Side-chain swaps in a minibinder for an intracellular proteinase inhibitor

The target is the intracellular proteinase inhibitor from Halobacterium.

Target sequence: MLDASVTASVVDGDLELAFTVRNTGDEPVECSFRDGQRVDAVAERDDDSERDADEVWRYGDGRLFSMALGTETIPTGGEATFDATWHDPDPGEYRVRVWLAATDADASAETRVSVA

Starting binder: SVEEKFYYVYFTFKKYYLENPELFSEEMLEFYKLFEEQFKELVKLKKEDPKEFEFRAKKFIEEVRKFAKRHGLPIDLQ

Predicted starting complex, target first:
């Protein structure tokens, strides 16, 4: 069983995301990846509109990753942290959603962040 | 073909970088490093597994096009 959380902080004008996945089960969880991408993420404006918010940033777009297949194992009671950065975002309020880019495991988290 | 587009995209983007290296931010230089590495891997893959090459070369083409659009680069990668 995987549980997830994300923290967001602005460092030197960049939004740094730390995505943590925790294995709350009693067996190791092995996550399989098609390439070097470990996470993906989106940001949407957080304007309280009932309209669908436009996606203003997608981590995986316009990025290249190693073609190597990969695995990450999260031991029982353990955790893994994965990073993503949104370089130089415009000021604003955002909802940011991050998820594991694994083919055989699901974990996601959302946070709200203010960029000055 | 996918192969023709793959080489066109690679050399067009590479030409732009070589002519304008001072315009590349740190983020763009990190992309460029992977761009060169992935080109080499794809050339090798073409010899070893042409079907997998076509699948992954399409992805390479798409992501380089997206990168160029996101950064407003004045190059035609179609």
């Amino acid at each position: 069983m995987l549980d997830a959380s994300v923290t967001a902080s602005v460092v030197d004008g960049d939004l740094e995301l730390a995505f943590t996945v925790r294995n709350t089960g009693d067996e190791p969880v092995e996550c399989s990846f098609r390439d070097g991408q470990r996470v993906d993420a989106v940001a949407e404006r957080d304007d309280d509109s009932e309209r669908d918010a436009d996606e203003v940033w997608r981590y995986g777009d316009g990025r290249l990753f190693s073609m190597a297949l990969g695995t990450e194992t999260i031991p029982t009671g353990g955790e893994a942290t994965f990073d993503a950065t949104w370089h130089d975002p415009d000021p604003g309020e955002y909802r940011v959603r991050v998820w594991l880019a694994a083919t055989d495991a699901d974990a996601s988290a959302e946070t709200r962040v203010s960029v000055a | 073909s996918v192969e023709e587009k793959f080489y066109y995209v690679y050399f067009t983007f590479k030409k732009y970088y070589l002519e304008n290296p001072e315009l590349f931010s740190e983020e763009m230089l990190e992309f460029y490093k992977l761009f060169e590495e992935q080109f080499k891997e794809l050339v090798k893959l073409k010899k070893e597994d042409p079907k997998e090459f076509e699948f992954r070369a399409k992805k390479f083409i798409e992501e380089v096009r997206k990168f160029a659009k996101r950064h407003g680069l004045p190059i035609d990668l179609q």

Every structure and binding effect here is inferred by computation, not observed in an experiment.

1. We begin with the binder swap F67G, which ranks lower than the starting design, our first template. F67, in helix 3, rests against the target's G62, and the variant cannot be placed reliably. A glycine leaves the target's backbone exposed, and the ring probably makes a useful cover for it.

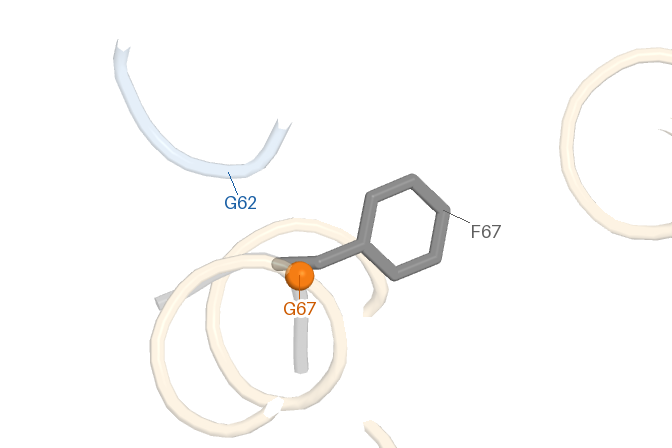
F67G beside target G62, with the old side chain in gray, the new one in orange and target residues in blue. Only one of the repeated predictions is pictured each time, with dashes for its possible hydrogen bonds; only those that persist from model to model count as bonds in the text.

2. R56M/F60W comes out far behind in the prediction. In the template, these helix 3 residues touch the target's M67 and L64, respectively. The variant has no dependable bound arrangement, so we cannot tell whether the lost charge or the larger ring matters more.

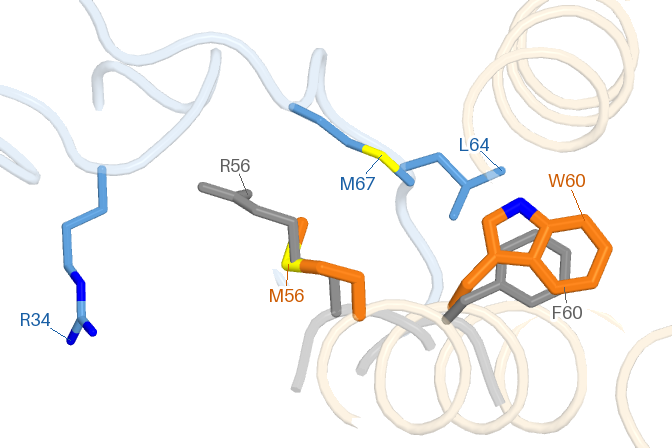
R56M/F60W with target R34, L64 and M67.

3. E63Y is predicted to impair binding severely. E63, in helix 3, sits near the like-charged target D61 but also hydrogen-bonds to the backbone of target G62. Tyrosine removes the charge, yet no trustworthy complex emerges, perhaps because the ring is too bulky here.

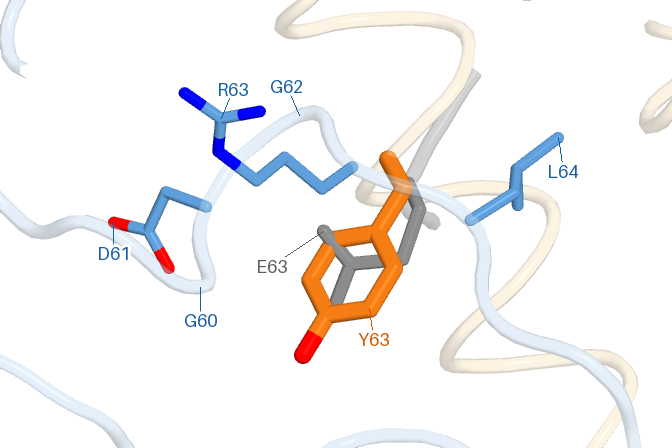
E63Y with target residues G60 to L64.

4. E41F/V64T ranks higher and becomes the template. Phenylalanine at 41, in helix 2, keeps the contact with target M67 and plausibly suits that greasy side chain better than glutamate does. Position 64 makes no lasting target contact either way. The binder's L34 and F35 now reach target F65 and L64, respectively, while its F31 leaves target G62. The swaps come together, so neither can take sole credit.

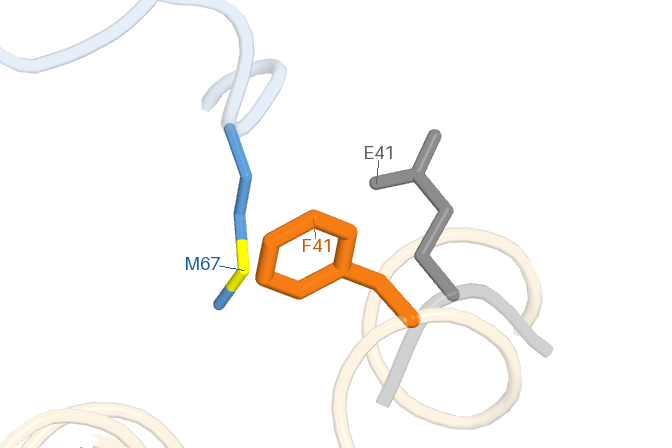
E41F with target M67.

5. E63Y, now on the new template, ranks far lower. Again the glutamate's hydrogen bond to target G62 gives way to an uncertain placement, which suggests a problem with tyrosine itself at this site.

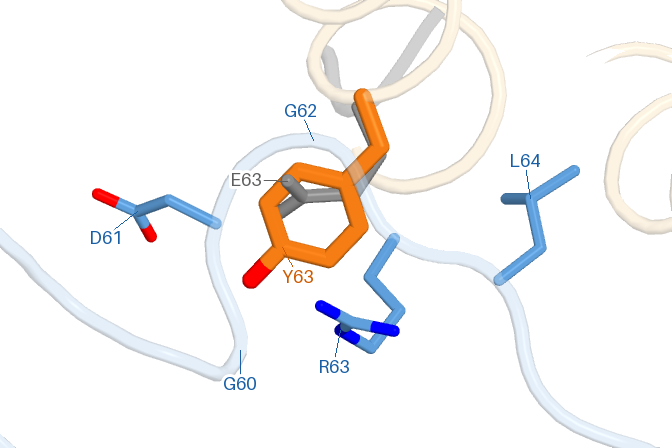
E63Y beside the target stretch from G60 to L64.

6. L34M leaves the ranking about level, and the template stays. Methionine at this helix 2 position keeps leucine's contacts with target L64 and F65 and adds S66, while binder E63 now touches target L64. Extra contacts need not mean a better design.

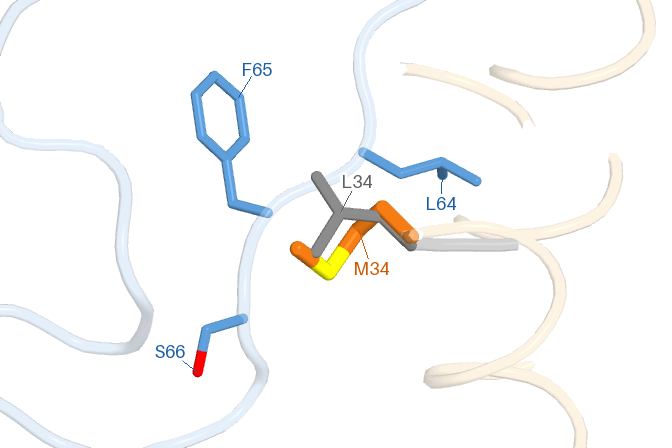
L34M with target L64, F65 and S66.

7. F31Y comes out behind in the prediction. This helix 2 ring still lies against target R63 and L64, and now reaches G62 too. The contacts do not explain the drop, though partly burying a hydroxyl could carry a cost.

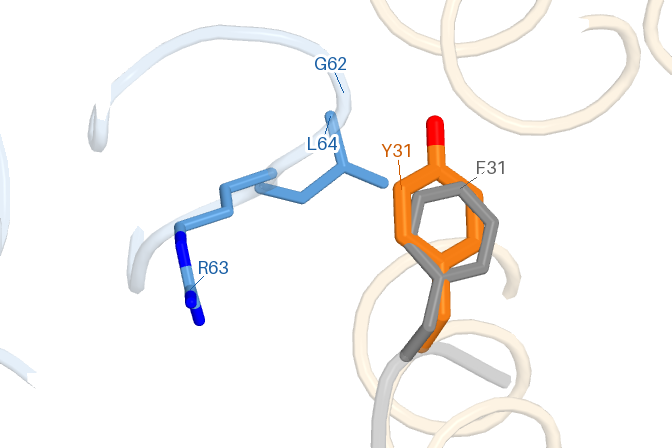
F31Y with target G62, R63 and L64.

8. F31Y/F41I ranks lower. Y31 makes the same contacts as in the previous step, and isoleucine at 41 still meets target M67. However, binder L34 loses target F65, and binder F35 and F60 both lose target L64. Since F31Y is unfavorable by itself, the share due to F41I is unclear.

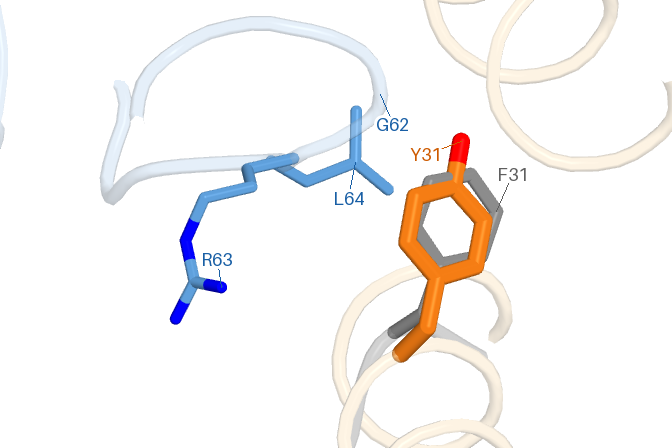
F31Y, one swap of the pair, with target G62, R63 and L64.

9. L42Y is predicted to impair binding. Either residue at this helix 2 position touches target M67, but with tyrosine, binder F31 parts from target R63 and binder F60 from target L64. The larger side chain may be nudging the interface out of register.

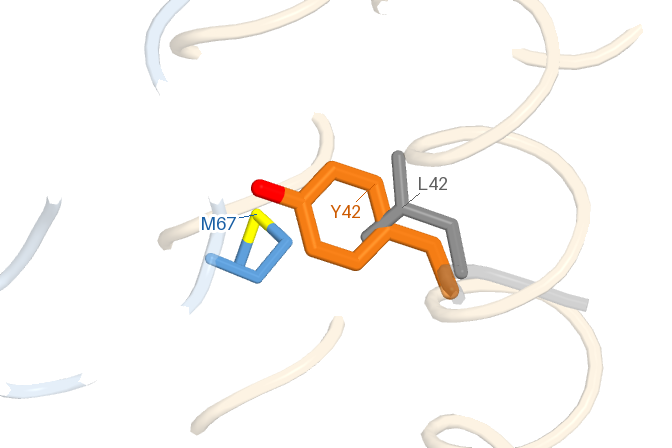
L42Y with target M67.

10. R56K makes little difference to the ranking, so the template keeps arginine. R56 lies along target M67, whereas lysine only grazes it. That contact apparently matters little, at least while the positive charge remains.

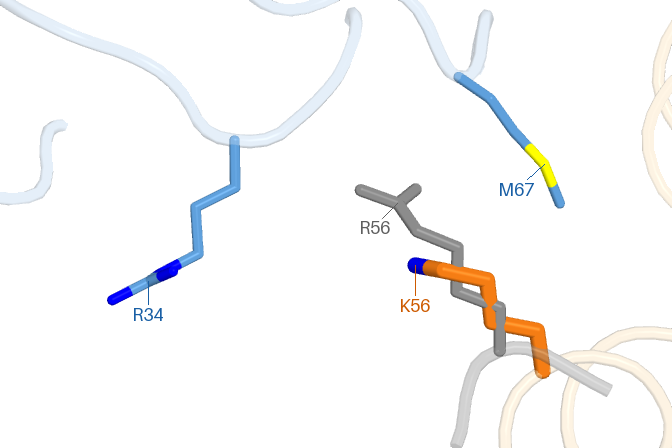
R56K with target R34 and M67.

11. E63Q is predicted to improve binding, and we carry it forward. Glutamate hydrogen-bonds to the backbone of target G62, while glutamine bonds to the backbones of target G60, G62 and R63 and also touches L64. The amide is about the same size, can donate hydrogen bonds, and has no charge to repel target D61. Tyrosine is neutral too, so size and bonding geometry probably matter alongside charge.

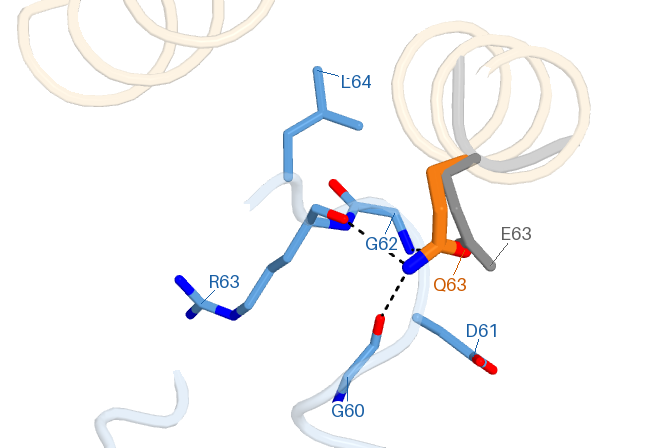
E63Q with target residues G60 to L64.

12. With K66N, the design ranks lower. The salt bridge from this helix 3 lysine to target D61 becomes a hydrogen bond, and binder R70 loses its bond to the backbone of that aspartate. The acidic side chain seems to prefer a positive partner.

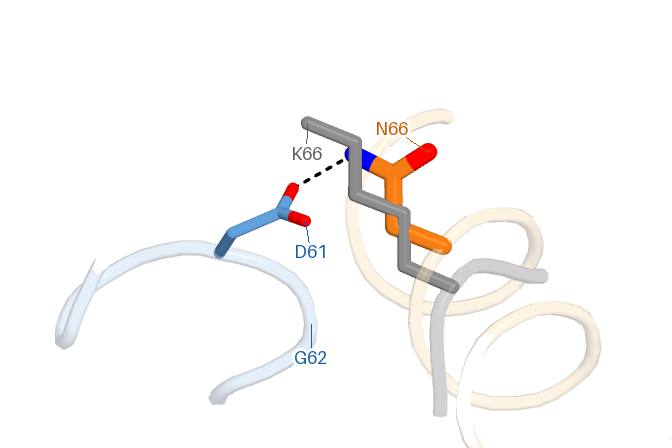
K66N with target D61 and G62.

13. L42R/F67Y falls far behind in the prediction. Arginine at 42 only brushes target M67, where leucine sits against it. Tyrosine at 67 still covers target G62, and binder F55 gains a contact with target R34. Weaker hydrophobic packing around the methionine is a plausible cause, but the new hydroxyl may contribute.

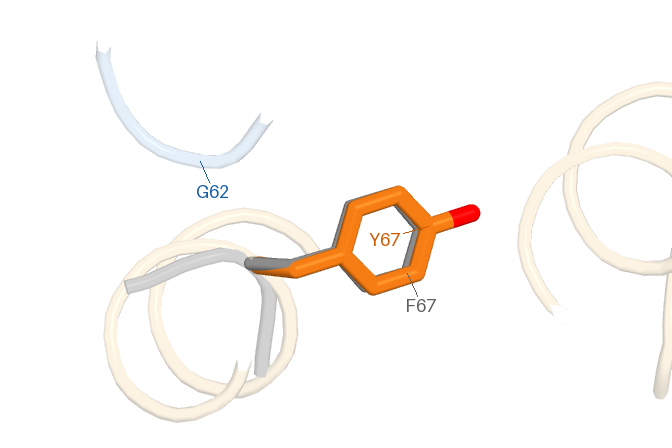
F67Y with target G62.

14. Q38N comes out ahead in the prediction and joins the template. The shorter amide, in helix 2, keeps the hydrogen bond to the backbone of target F65 and the contact with M67, but no longer touches L64. The contacts alone do not account for the gain; perhaps asparagine makes the same bond with less flexibility to give up.

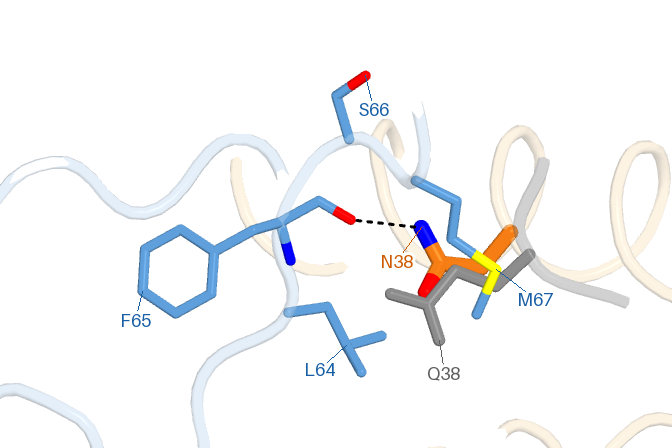
Q38N with target L64, F65, S66 and M67.

15. L42W/F60I ranks far lower. Tryptophan at 42 fails to hold leucine's contact with target M67, while isoleucine at 60 still meets target L64. Binder N38 gains a bond to the backbone of target M67, and binder Q63 stops resting against target R63. As with tyrosine, a large ring may fit poorly at 42, though this pair does not isolate it.

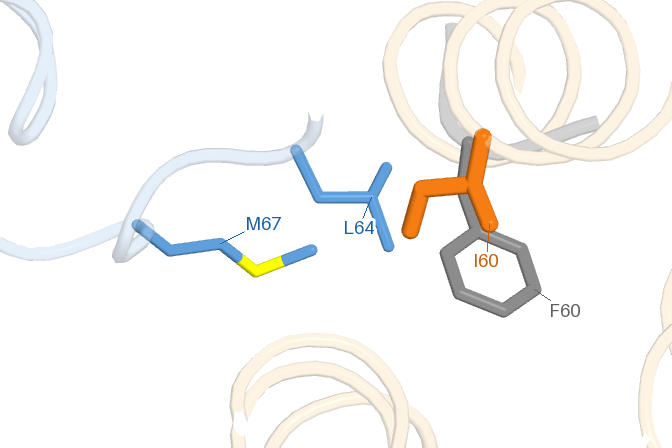
F60I with target L64 and M67.

16. A68V is essentially neutral in the prediction, and we leave the template alone. Neither side chain at this helix 3 position engages the target consistently, which fits the lack of effect.

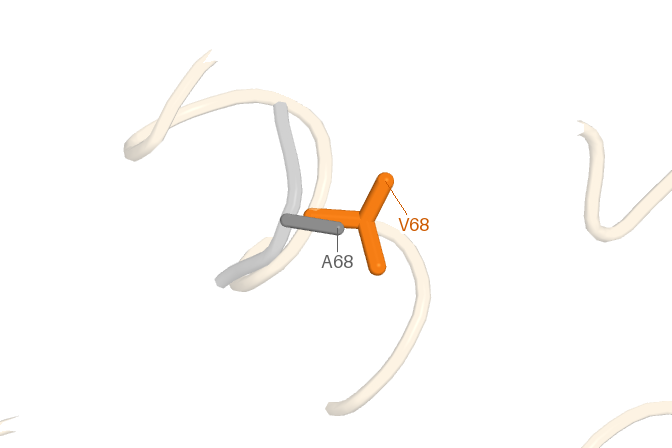
A68V, with no target residue near enough to draw.

17. F35P is predicted to impair binding sharply. F35 leans on target L64, and the variant has no reliable position on the target. Proline removes both the ring and a backbone hydrogen-bond donor, so it may distort helix 2 as well.

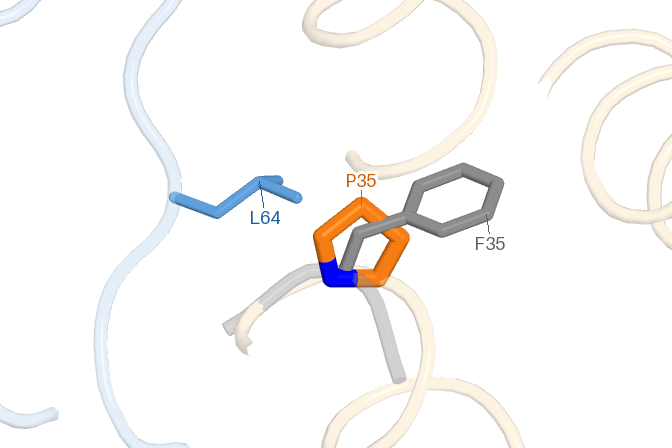
F35P laid onto the template's pose, with target L64.

18. R56Q/F67H comes out behind. Glutamine at 56 still touches target M67 but lacks the hydrogen bond that arginine makes to its backbone in this template. Histidine at 67 stays on target G62, although binder R70 loses its backbone bond there. A new salt bridge from binder K59 to target D35 apparently does not compensate, and either swap could be responsible.

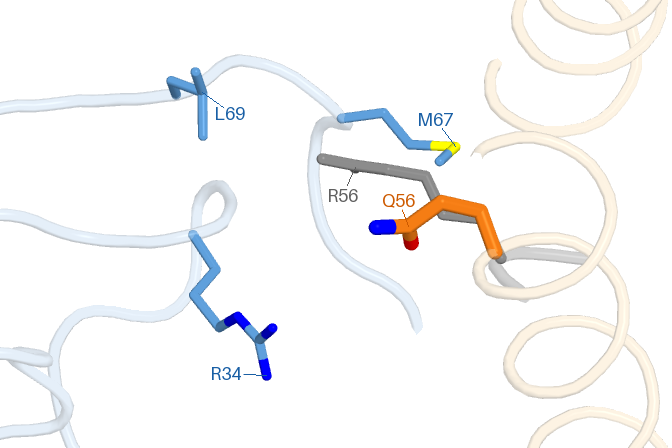
R56Q with target R34, M67 and L69.

19. L34E/F60I ranks lower. Glutamate at 34 keeps target L64 but trades the contact with F65 for a hydrogen bond to the S66 backbone. Position 60 shifts from target L64 to M67. Meanwhile, binder F31 gains target G62, and binder Q63 no longer nestles against target R63. A charge on a hydrophobic patch may be costly, as may the missing ring at 60.

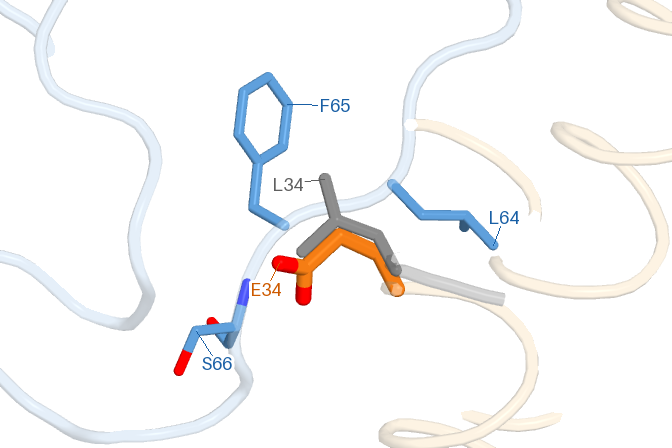
L34E with target L64, F65 and S66.

The best design overall is the template from step 14, carrying Q38N/E41F/E63Q/V64T. It ranks far higher than the start, and its interface is predicted with confidence.

Final binder: SVEEKFYYVYFTFKKYYLENPELFSEEMLEFYKLFEENFKFLVKLKKEDPKEFEFRAKKFIEQTRKFAKRHGLPIDLQ

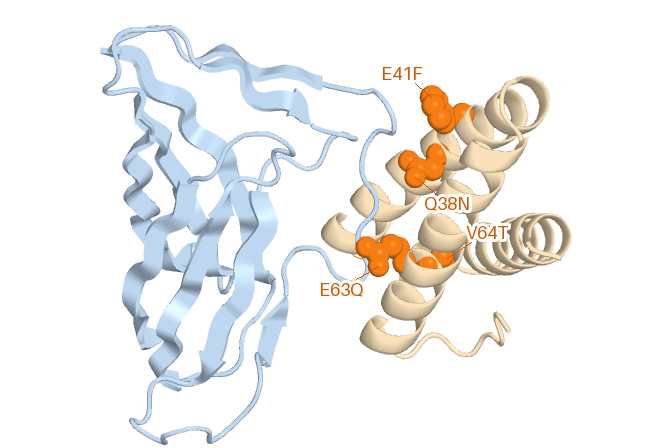
The whole final complex, with the target in pale blue, the binder in pale orange and the side chains from Q38N/E41F/E63Q/V64T as orange spheres.

So what does this target want? The predictions favor a binder whose helices 2 and 3 hold the target loop from G60 to M67. Hydrophobic side chains do much of the covering: binder F31, L34, F35 and F60 surround target L64, binder F41 and L42 meet target M67, and binder F67 lies over target G62. Methionine serves about as well as leucine at 34.

For the polar contacts, the predictions favor neutral amides facing the loop's backbone, with asparagine at binder position 38 and glutamine at 63. They also favor a positive side chain at 66, opposite target D61. Binder R56 and R70 add backbone hydrogen bonds, although lysine at 56 is tolerated on an earlier template.

The single swaps to avoid in the binder are tyrosine at 31, 42 and especially 63, proline at 35, asparagine at 66 and glycine at 67. Replacing F60, or putting a charge at 34 or 42, also looks unfavorable in the predictions, but that evidence comes only from paired swaps.